Reading a nanobody interface on a Rhizobacter protein

The surface this nanobody covers is a patch of strands and loops on the target, phenol degradation protein meta from an unclassified Rhizobacter. It mixes charged and polar side chains with exposed backbone and a few nonpolar residues. All structures and binding changes here come from computational modelling, not measurement.

Target sequence: MYSPLTYHYSRDPDHQYVWMVGVERERPNGVVSGLTYFSNSFGQPSAYAYVGQRLTDFSDWNRLYAQWTAGLIYGYKPPFDDKVPLNYRGFSPGLVLTVGWQLTPTLSTQVNVLGNSALMFQLSAVVP

Starting binder: QVQLVESGGGLVQAGGSLRLSCAASGSSISRYYMGWYRQAPGKQREVVATSRHYGRTEYADSVKGRFTISRDNDKNTVDLQMNNLKPEDTADYYCRAIKSKLFLSSTDYWGQGTQVTVSS

A model of the two together, with the target as the first chain:
Amino acid sequence: MYSPLTYHYSRDPDHQYVWMVGVERERPNGVVSGLTYFSNSFGQPSAYAYVGQRLTDFSDWNRLYAQWTAGLIYGYKPPFDDKVPLNYRGFSPGLVLTVGWQLTPTLSTQVNVLGNSALMFQLSAVVP
Amino acid sequence: QVQLVESGGGLVQAGGSLRLSCAASGSSISRYYMGWYRQAPGKQREVVATSRHYGRTEYADSVKGRFTISRDNDKNTVDLQMNNLKPEDTADYYCRAIKSKLFLSSTDYWGQGTQVTVSS
């Protein structure tokens, strides 16, 4: 059996226009893996490759989910390589926390918490 | 913890229909990823149909249009309606329930299985 692919498109309203697209696979056990491509707030092309977990058993609302991802960010290079922690040659660790809502069986919306100062609003659709 | 008991298996002529039922106990299935799997003699276990808790269903290509998975959270059951059965559908059929847990772990339960035999 195959897992659905998720396609992302979002903007960050608190900074310059930040474009993000990505793909994500959610396995039956709630494990997610994915890759995003985005423009960071300094205009540099960046990527985030991650694994994580989607959790659905924390409220009475079965469409509400929480998610965490951890992975590797690439693209914060000089002169902005000090804008993310533990940056080495453009690579930095990343952690993203998420609360989302399953709008339909194939469409979801979520808010990603990026560090301690940014929120990203995301729309995701299952690709056949 | 969840205990799963399958029923409804048996012998049927090709072109016939069967309805398998998976009764769950110990916990509600409303938060579980539910699935039907099958294993023919000498072959690996394969997924047949799945139902996510929010209503999305998926089917193996070999059964699309013939099999329908449905869940009833009130009765705590997951059923597999199998129509237009073929000899190739002969297998042991198993119910599975999965729920994610923190730190990349999950709870994963299997039923004991029910045999389906399709004669030609």
């Amino acid at each position: 059996m195959y897992s659905p692919l998720t396609y992302h498109y979002s903007r960050d309203p608190d900074h310059q226009y930040v474009w993000m697209v990505g793909v994500e696979r959610e396995r039956p056990n709630g494990v997610v893996s994915g890759l995003t491509y985005f423009s960071n707030s300094f205009g540099q092309p960046s990527a985030y490759a991650y694994v994580g977990q989607r959790l659905t058993d924390f409220s009475d609302w079965n469409r509400l989910y929480a998610q965490w991802t951890a992975g590797l960010i690439y693209g914060y290079k000089p002169p902005f390589d000090d804008k993310v922690p533990l940056n080495y040659r453009g690579f930095s660790p990343g952690l993203v926390l998420t609360v989302g809502w399953q709008l339909t069986p194939t469409l979801s919306t979520q808010v990603n918490v990026l560090g301690n100062s940014a929120l990203m609003f995301q729309l995701s659709a299952v690709v056949p | 913890q969840v205990q799963l008991v399958e029923s409804g298996g048996g012998l049927v002529q090709a072109g016939g229909s069967l309805r398998l039922s998976c009764a769950a106990s110990g916990s509600s299935i409303s938060r579980y990823y539910m699935g039907w799997y099958r294993q023919a003699p000498g072959k690996q276990r394969e997924v047949v149909a799945t139902s996510r808790h929010y209503g999305r269903t998926e089917y193996a290509d070999s059964v699309k249009g013939r099999f329908t998975i449905s869940r009833d959270n009130d009765k705590n059951t997951v059923d597999l309606q199998m129509n237009n059965l073929k000899p190739e559908d002969t297998a042991d059929y198993y119910c599975r329930a999965i729920k994610s847990k923190l730190f990349l772990s999950s709870t994963d339960y299997w039923g004991q299985g029910t045999q389906v035999t399709v004669s030609s």

Numbering runs sequentially along each chain, without an antibody scheme. At the start, the binder's CDR1 and CDR2 loops meet target E26, P28, the loop from T56 to N62, and the area around P105, while CDR3 runs alongside target Q53 to L55. Each candidate carries substitutions in the baseline, the best binder so far, and is compared with it.

Problem: Identify the impact of R56I/L104I on predicted binding strength.

Solution: It decreases. In the baseline, binder R56 in CDR2 rests against target P105 and V126, while L104 in CDR3 lies on target W68 and bonds through its backbone to target Q53. The candidate cannot be placed reliably, so neither isoleucine can be singled out.

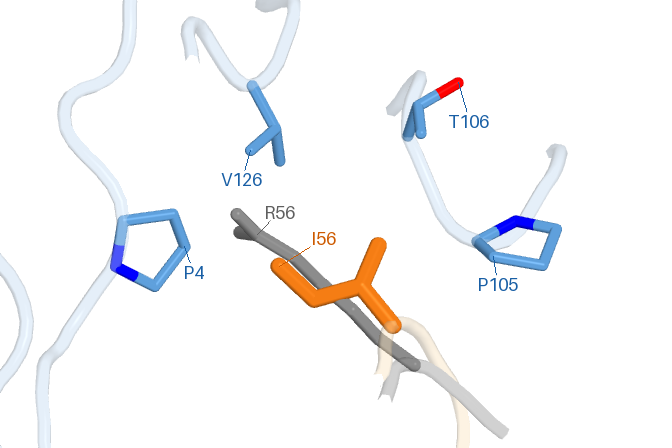
R56I near target P105 and V126, with the old side chain gray, the new one orange and target residues blue. Only one of the repeated predictions is pictured each time, with dashes for its possible hydrogen bonds; a bond that most other predictions lack is treated as absent in the text.

Problem: Does Y33E/L104M strengthen or weaken the modelled complex?

Solution: It weakens it. Binder Y33 in CDR1 trades the ring that covers target P28 for an acid, and L104 becomes a more flexible methionine. The binding geometry is again uncertain, leaving the cause open.

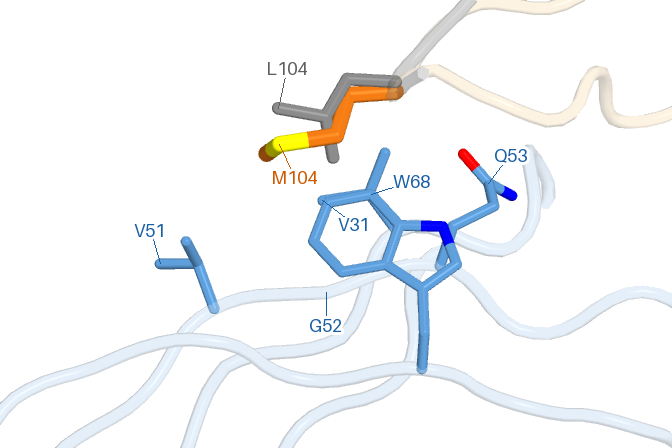
L104M beside target V31, Q53 and W68.

Problem: Is R52F predicted to hold the target more firmly than the baseline does?

Solution: Yes, more firmly. In CDR2, binder R52 forms a salt bridge with target E26 and bonds to its backbone; phenylalanine instead lies against target E26 and P28. The binder shifts, its Y33 gaining a hydrogen bond to target E26 while its R31 loses bonds to the target's loop backbone. A ring plausibly suits the nonpolar face of proline better than a charge does. R52F enters the baseline.

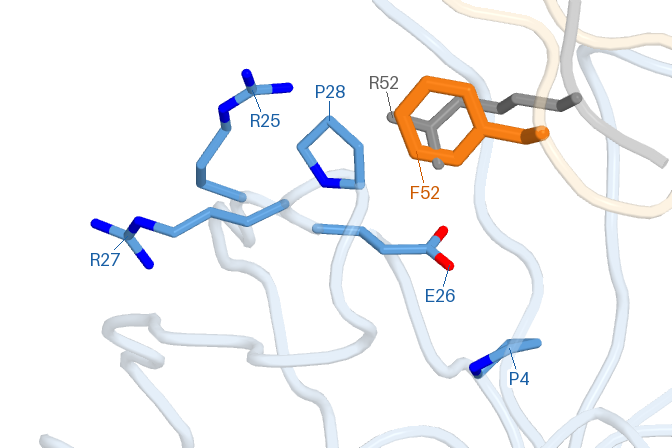
R52F beside target E26, R27 and P28.

Problem: Is G55N/S100G likely to make the binder stickier?

Solution: No, it is predicted to be less sticky. Binder S100 in CDR3 now hydrogen-bonds to target Q53 and the backbone of target N29, and glycine keeps neither bond. Asparagine at binder 55, like the glycine before it, only grazes target P105. Losing the serine hydroxyl may matter, though the pair is not separated.

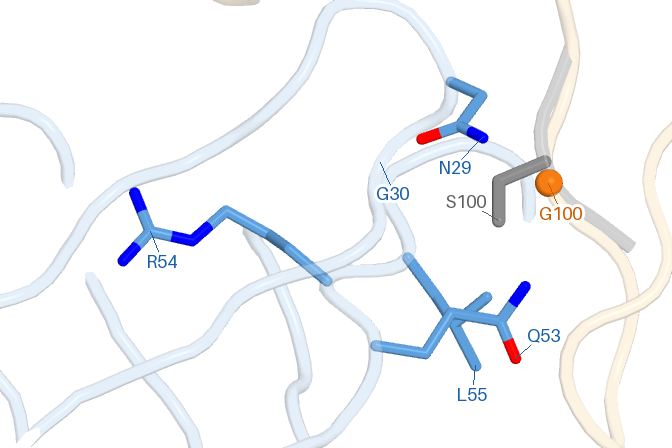
S100G near target N29, Q53 and L55.

Problem: Does E58K/L104V reduce predicted affinity?

Solution: Yes, it reduces it. Binder E58 in CDR2 forms a salt bridge with target R25, whereas lysine lies against target M1. Valine retains the leucine's contacts with target Q53 and W68 and adds target V31. The charge reversal is the likelier culprit, though that is an inference.

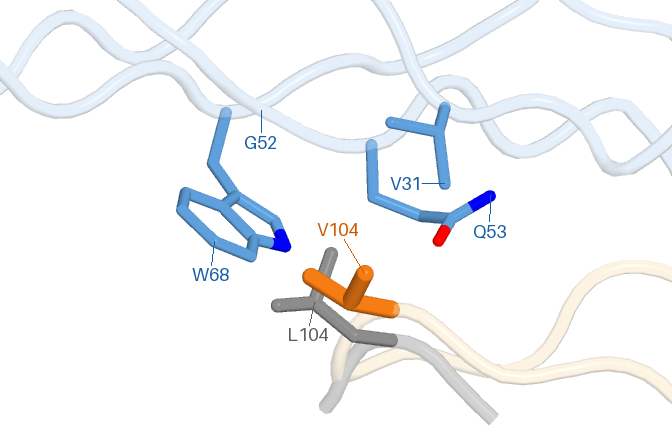
L104V beside target V31, Q53 and W68.

Problem: If H53L/S100Q were built, would it be expected to beat the baseline at binding?

Solution: Probably not; it would fall short. Leucine touches target T56 as the CDR2 histidine does. The longer glutamine exchanges the serine's bonds for ones to the backbone of target R54 and T56, and binder Y54 loses its bond to target R63. New hydrogen bonds do not guarantee a net gain.

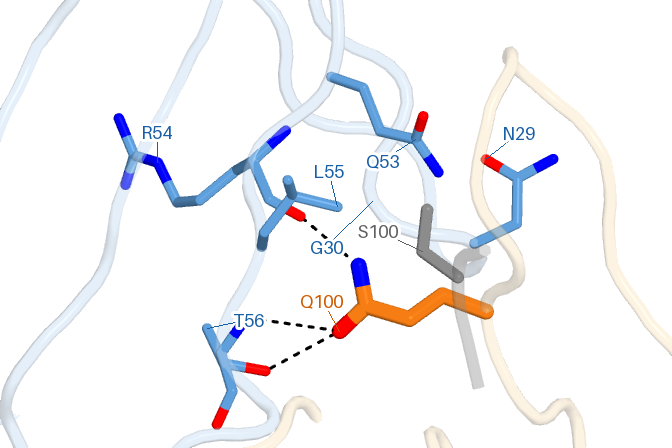
S100Q near target N29, Q53, R54 and T56.

Problem: Identify the impact of R56N/L102R on modelled binding strength.

Solution: It decreases. Binder R56 now pairs with target E26 while sitting near the like charge of target R25; asparagine retains only the contact with target V126. In CDR3, arginine gives up the leucine's nonpolar contact with target L55 and bonds through its backbone to target Q53. Either change could contribute.

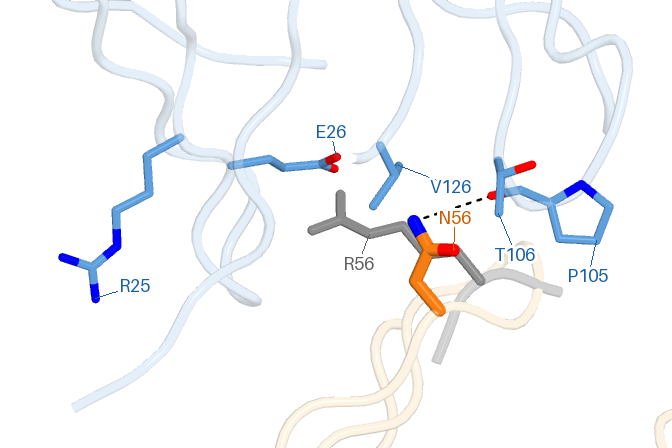
R56N near target R25, E26 and V126.

Problem: Does R31K/S105R strengthen or weaken the predicted complex?

Solution: It strengthens it. Lysine in CDR1 preserves the arginine's salt bridge with target D57, and arginine in CDR3, like the serine, only brushes target Q53. The contacts do not explain the gain. Both substitutions are carried forward.

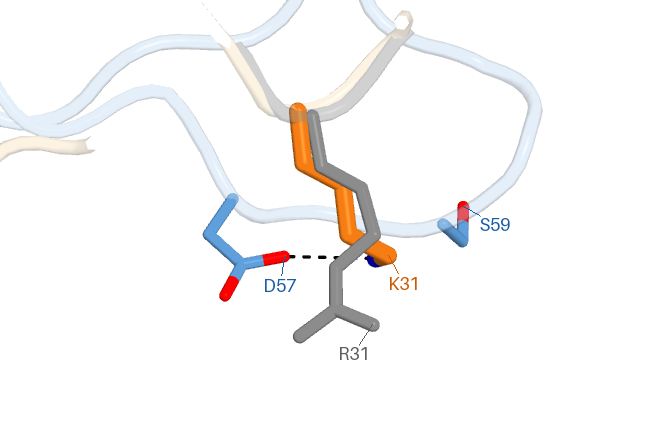
R31K beside target D57 and S59.

Problem: Does R56A leave the target more firmly bound in the model?

Solution: No, about as firmly. Alanine loses the salt bridge with target E26 and the contact with target V126, but also escapes the positive charge of target R25. These effects may offset each other. Since the arginine appears dispensable, its loss alone is a poor explanation for the earlier setbacks. The baseline keeps R56.

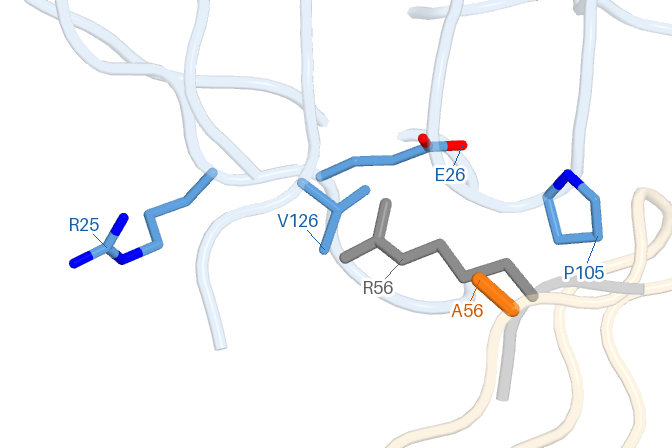
R56A near target R25, E26, P105 and V126.

Problem: Is Y54N/L102F likely to make the binder stickier?

Solution: No, it is predicted to be far less sticky. Binder Y54 in CDR2 lies against target R63 and Q102; asparagine bonds to Q102 but no longer contacts R63. Phenylalanine settles against target L55, which the leucine now only skims. Losing the broad tyrosine ring is a plausible cause, but the bulkier phenylalanine cannot be excluded.

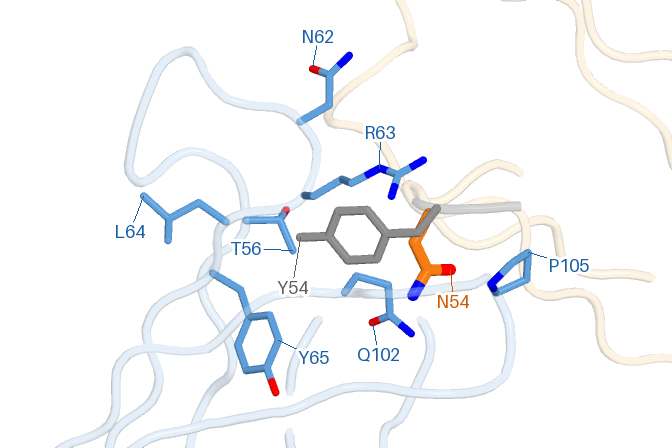
Y54N near target N62, R63 and Q102.

Problem: Does G55M/E58W reduce computed affinity?

Solution: Yes, it reduces it. Methionine gains no real purchase on target P105, and tryptophan sacrifices the salt bridge with target R25 for a glancing touch on target M1. Binder K31 also loses its salt bridge with target D57. Both replacements of E58 accompany a decline, which suggests the acid is useful, although neither is tested alone.

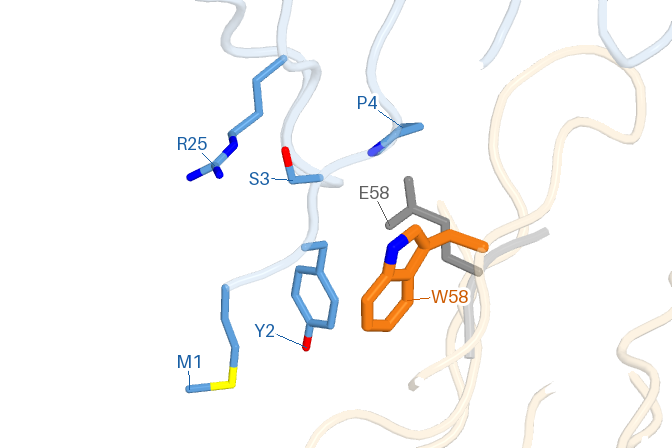
E58W near target M1 and R25.

Problem: If F52L were built, would it be expected to outbind the baseline?

Solution: Probably not; it would fall short. Leucine hardly reaches target E26 and P28, where phenylalanine fits snugly, and binder K31 loses its hold on target D57. This single substitution suggests that the site needs a ring's size and flatness as well as nonpolar character.

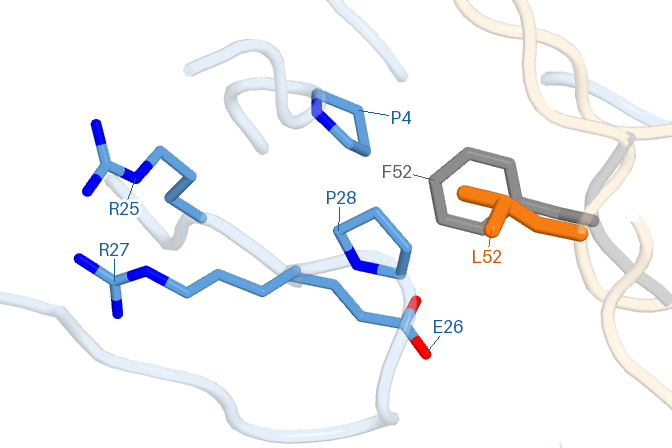
F52L beside target E26 and P28.

Problem: Identify the impact of F52Y on predicted binding strength.

Solution: It is essentially unaffected. Tyrosine keeps the contacts with target E26 and P28, adds target R27, and bonds to the E26 backbone. The ring seems to do the work, with the extra bond perhaps only repaying the cost of taking a hydroxyl out of water. F52 stays.

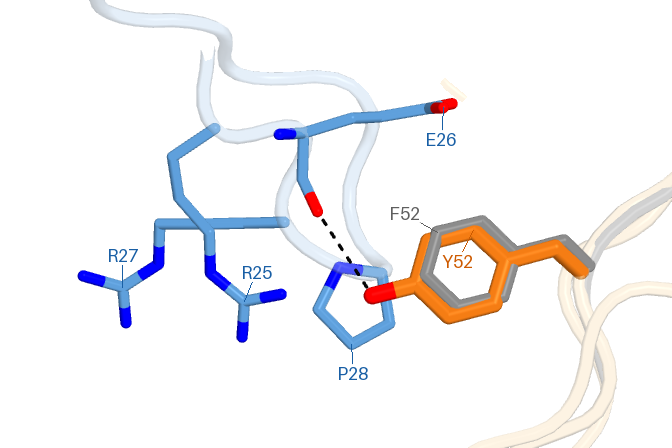
F52Y beside target E26, R27 and P28.

Problem: Does F103L strengthen or weaken the modelled complex?

Solution: It does neither to any clear degree. This CDR3 position bonds to target Q53 through its backbone, which leucine supplies equally well, so the side chain probably matters little. F103 stays.

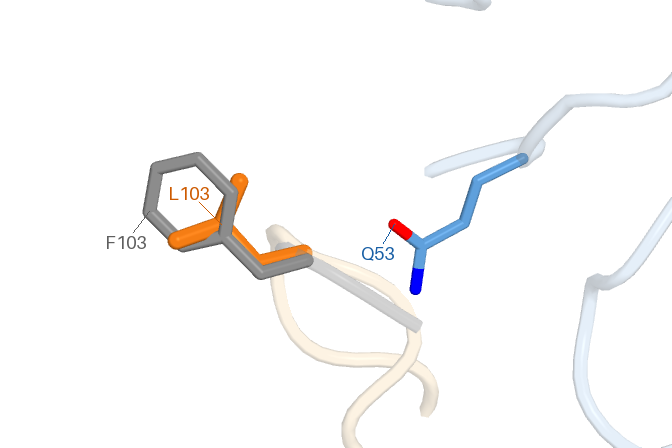
F103L beside target Q53.

Problem: Is L102P/S106Y predicted to grip the target more firmly than the baseline does?

Solution: Yes, more firmly. Proline nestles against target L55, where leucine makes only light contact. Tyrosine just reaches target N29, while the serine has no consistent partner. Binder K31 gains bonds to target T56 and S59 but loses its salt bridge. Phenylalanine also meets L55 in a much poorer candidate, so proline's stiffening of CDR3 may count for more than that contact. Credit remains undivided, and both substitutions join the baseline.

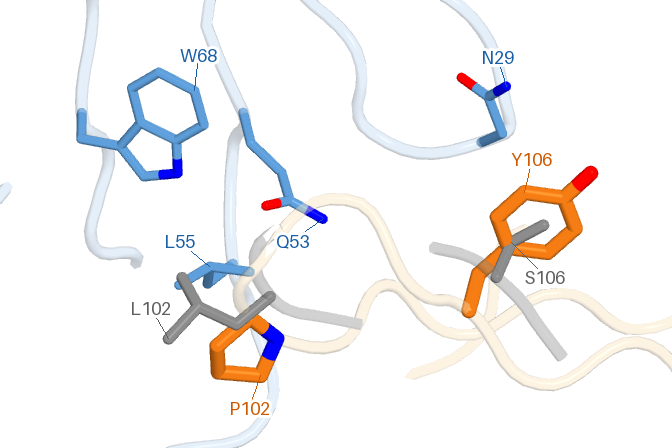
L102P/S106Y near target N29, Q53, L55 and W68.

Problem: Is H53P/G55S likely to make the binder stickier?

Solution: Yes, it is predicted to be stickier. Proline preserves the histidine's contact with target T56 and may steady CDR2. Serine touches target Q102 and bonds to the backbone of target P105, a fit that glycine, asparagine and methionine do not achieve. Binder K31 regains its salt bridge with target D57, although binder Y54 loses some contacts. The pair is kept, with neither share isolated.

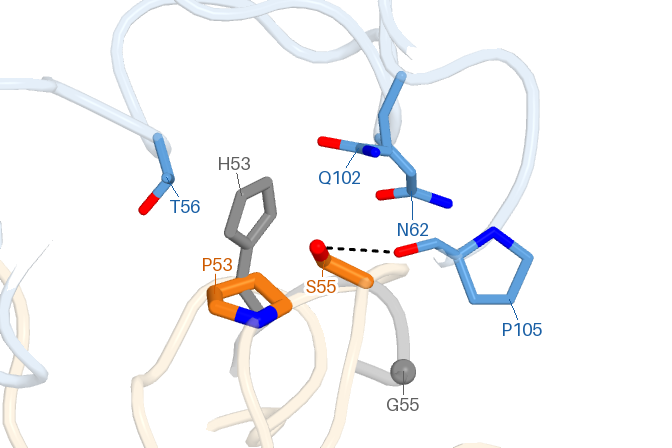
H53P/G55S near target T56, N62, Q102 and P105.

The best design overall carries R31K/R52F/H53P/G55S/L102P/S105R/S106Y. It has a confidently modelled interface and is predicted to bind far better than the starting binder.

Final binder: QVQLVESGGGLVQAGGSLRLSCAASGSSISKYYMGWYRQAPGKQREVVATSFPYSRTEYADSVKGRFTISRDNDKNTVDLQMNNLKPEDTADYYCRAIKSKPFLRYTDYWGQGTQVTVSS

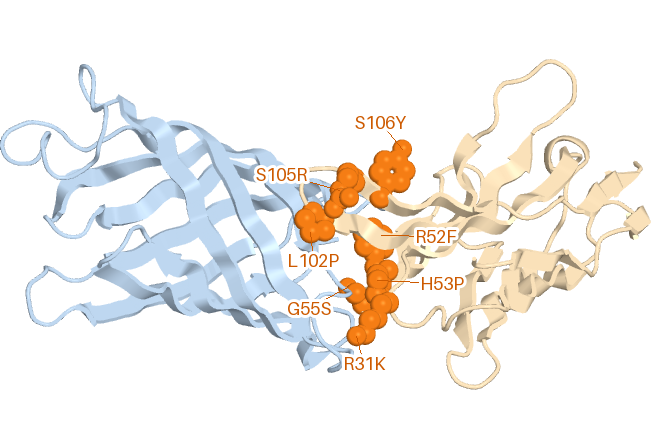
The final complex, with the target pale blue, the binder pale orange and side chains that differ from the start as orange spheres.

For this target, the predictions most clearly favor an aromatic ring, phenylalanine or tyrosine, at binder 52 against target E26 and P28. Evidence from paired substitutions also supports keeping binder Y33 on that patch, Y54 against target N62 and R63, an acid at 58 opposite target R25, and a positive side chain at 31 opposite target D57, which binder K99 also engages.

The favored CDR2 has proline at 53 and a small hydrogen-bonding serine at 55. In CDR3, the predictions favor serine at 100, proline at 102 against target L55, and leucine at 104 against target W68, with the loop's backbone bonded to target Q53. Binder R105 and Y106 arrive in improved pairs but have no clear side-chain role, while positions 56 and 103 tolerate alanine and leucine, respectively.

The predictions argue against arginine or leucine at binder 52. More tentatively, they argue against removing the rings at 33 and 54, giving up the acid at 58, replacing the serine at 100, or placing a large side chain at 55 or 102.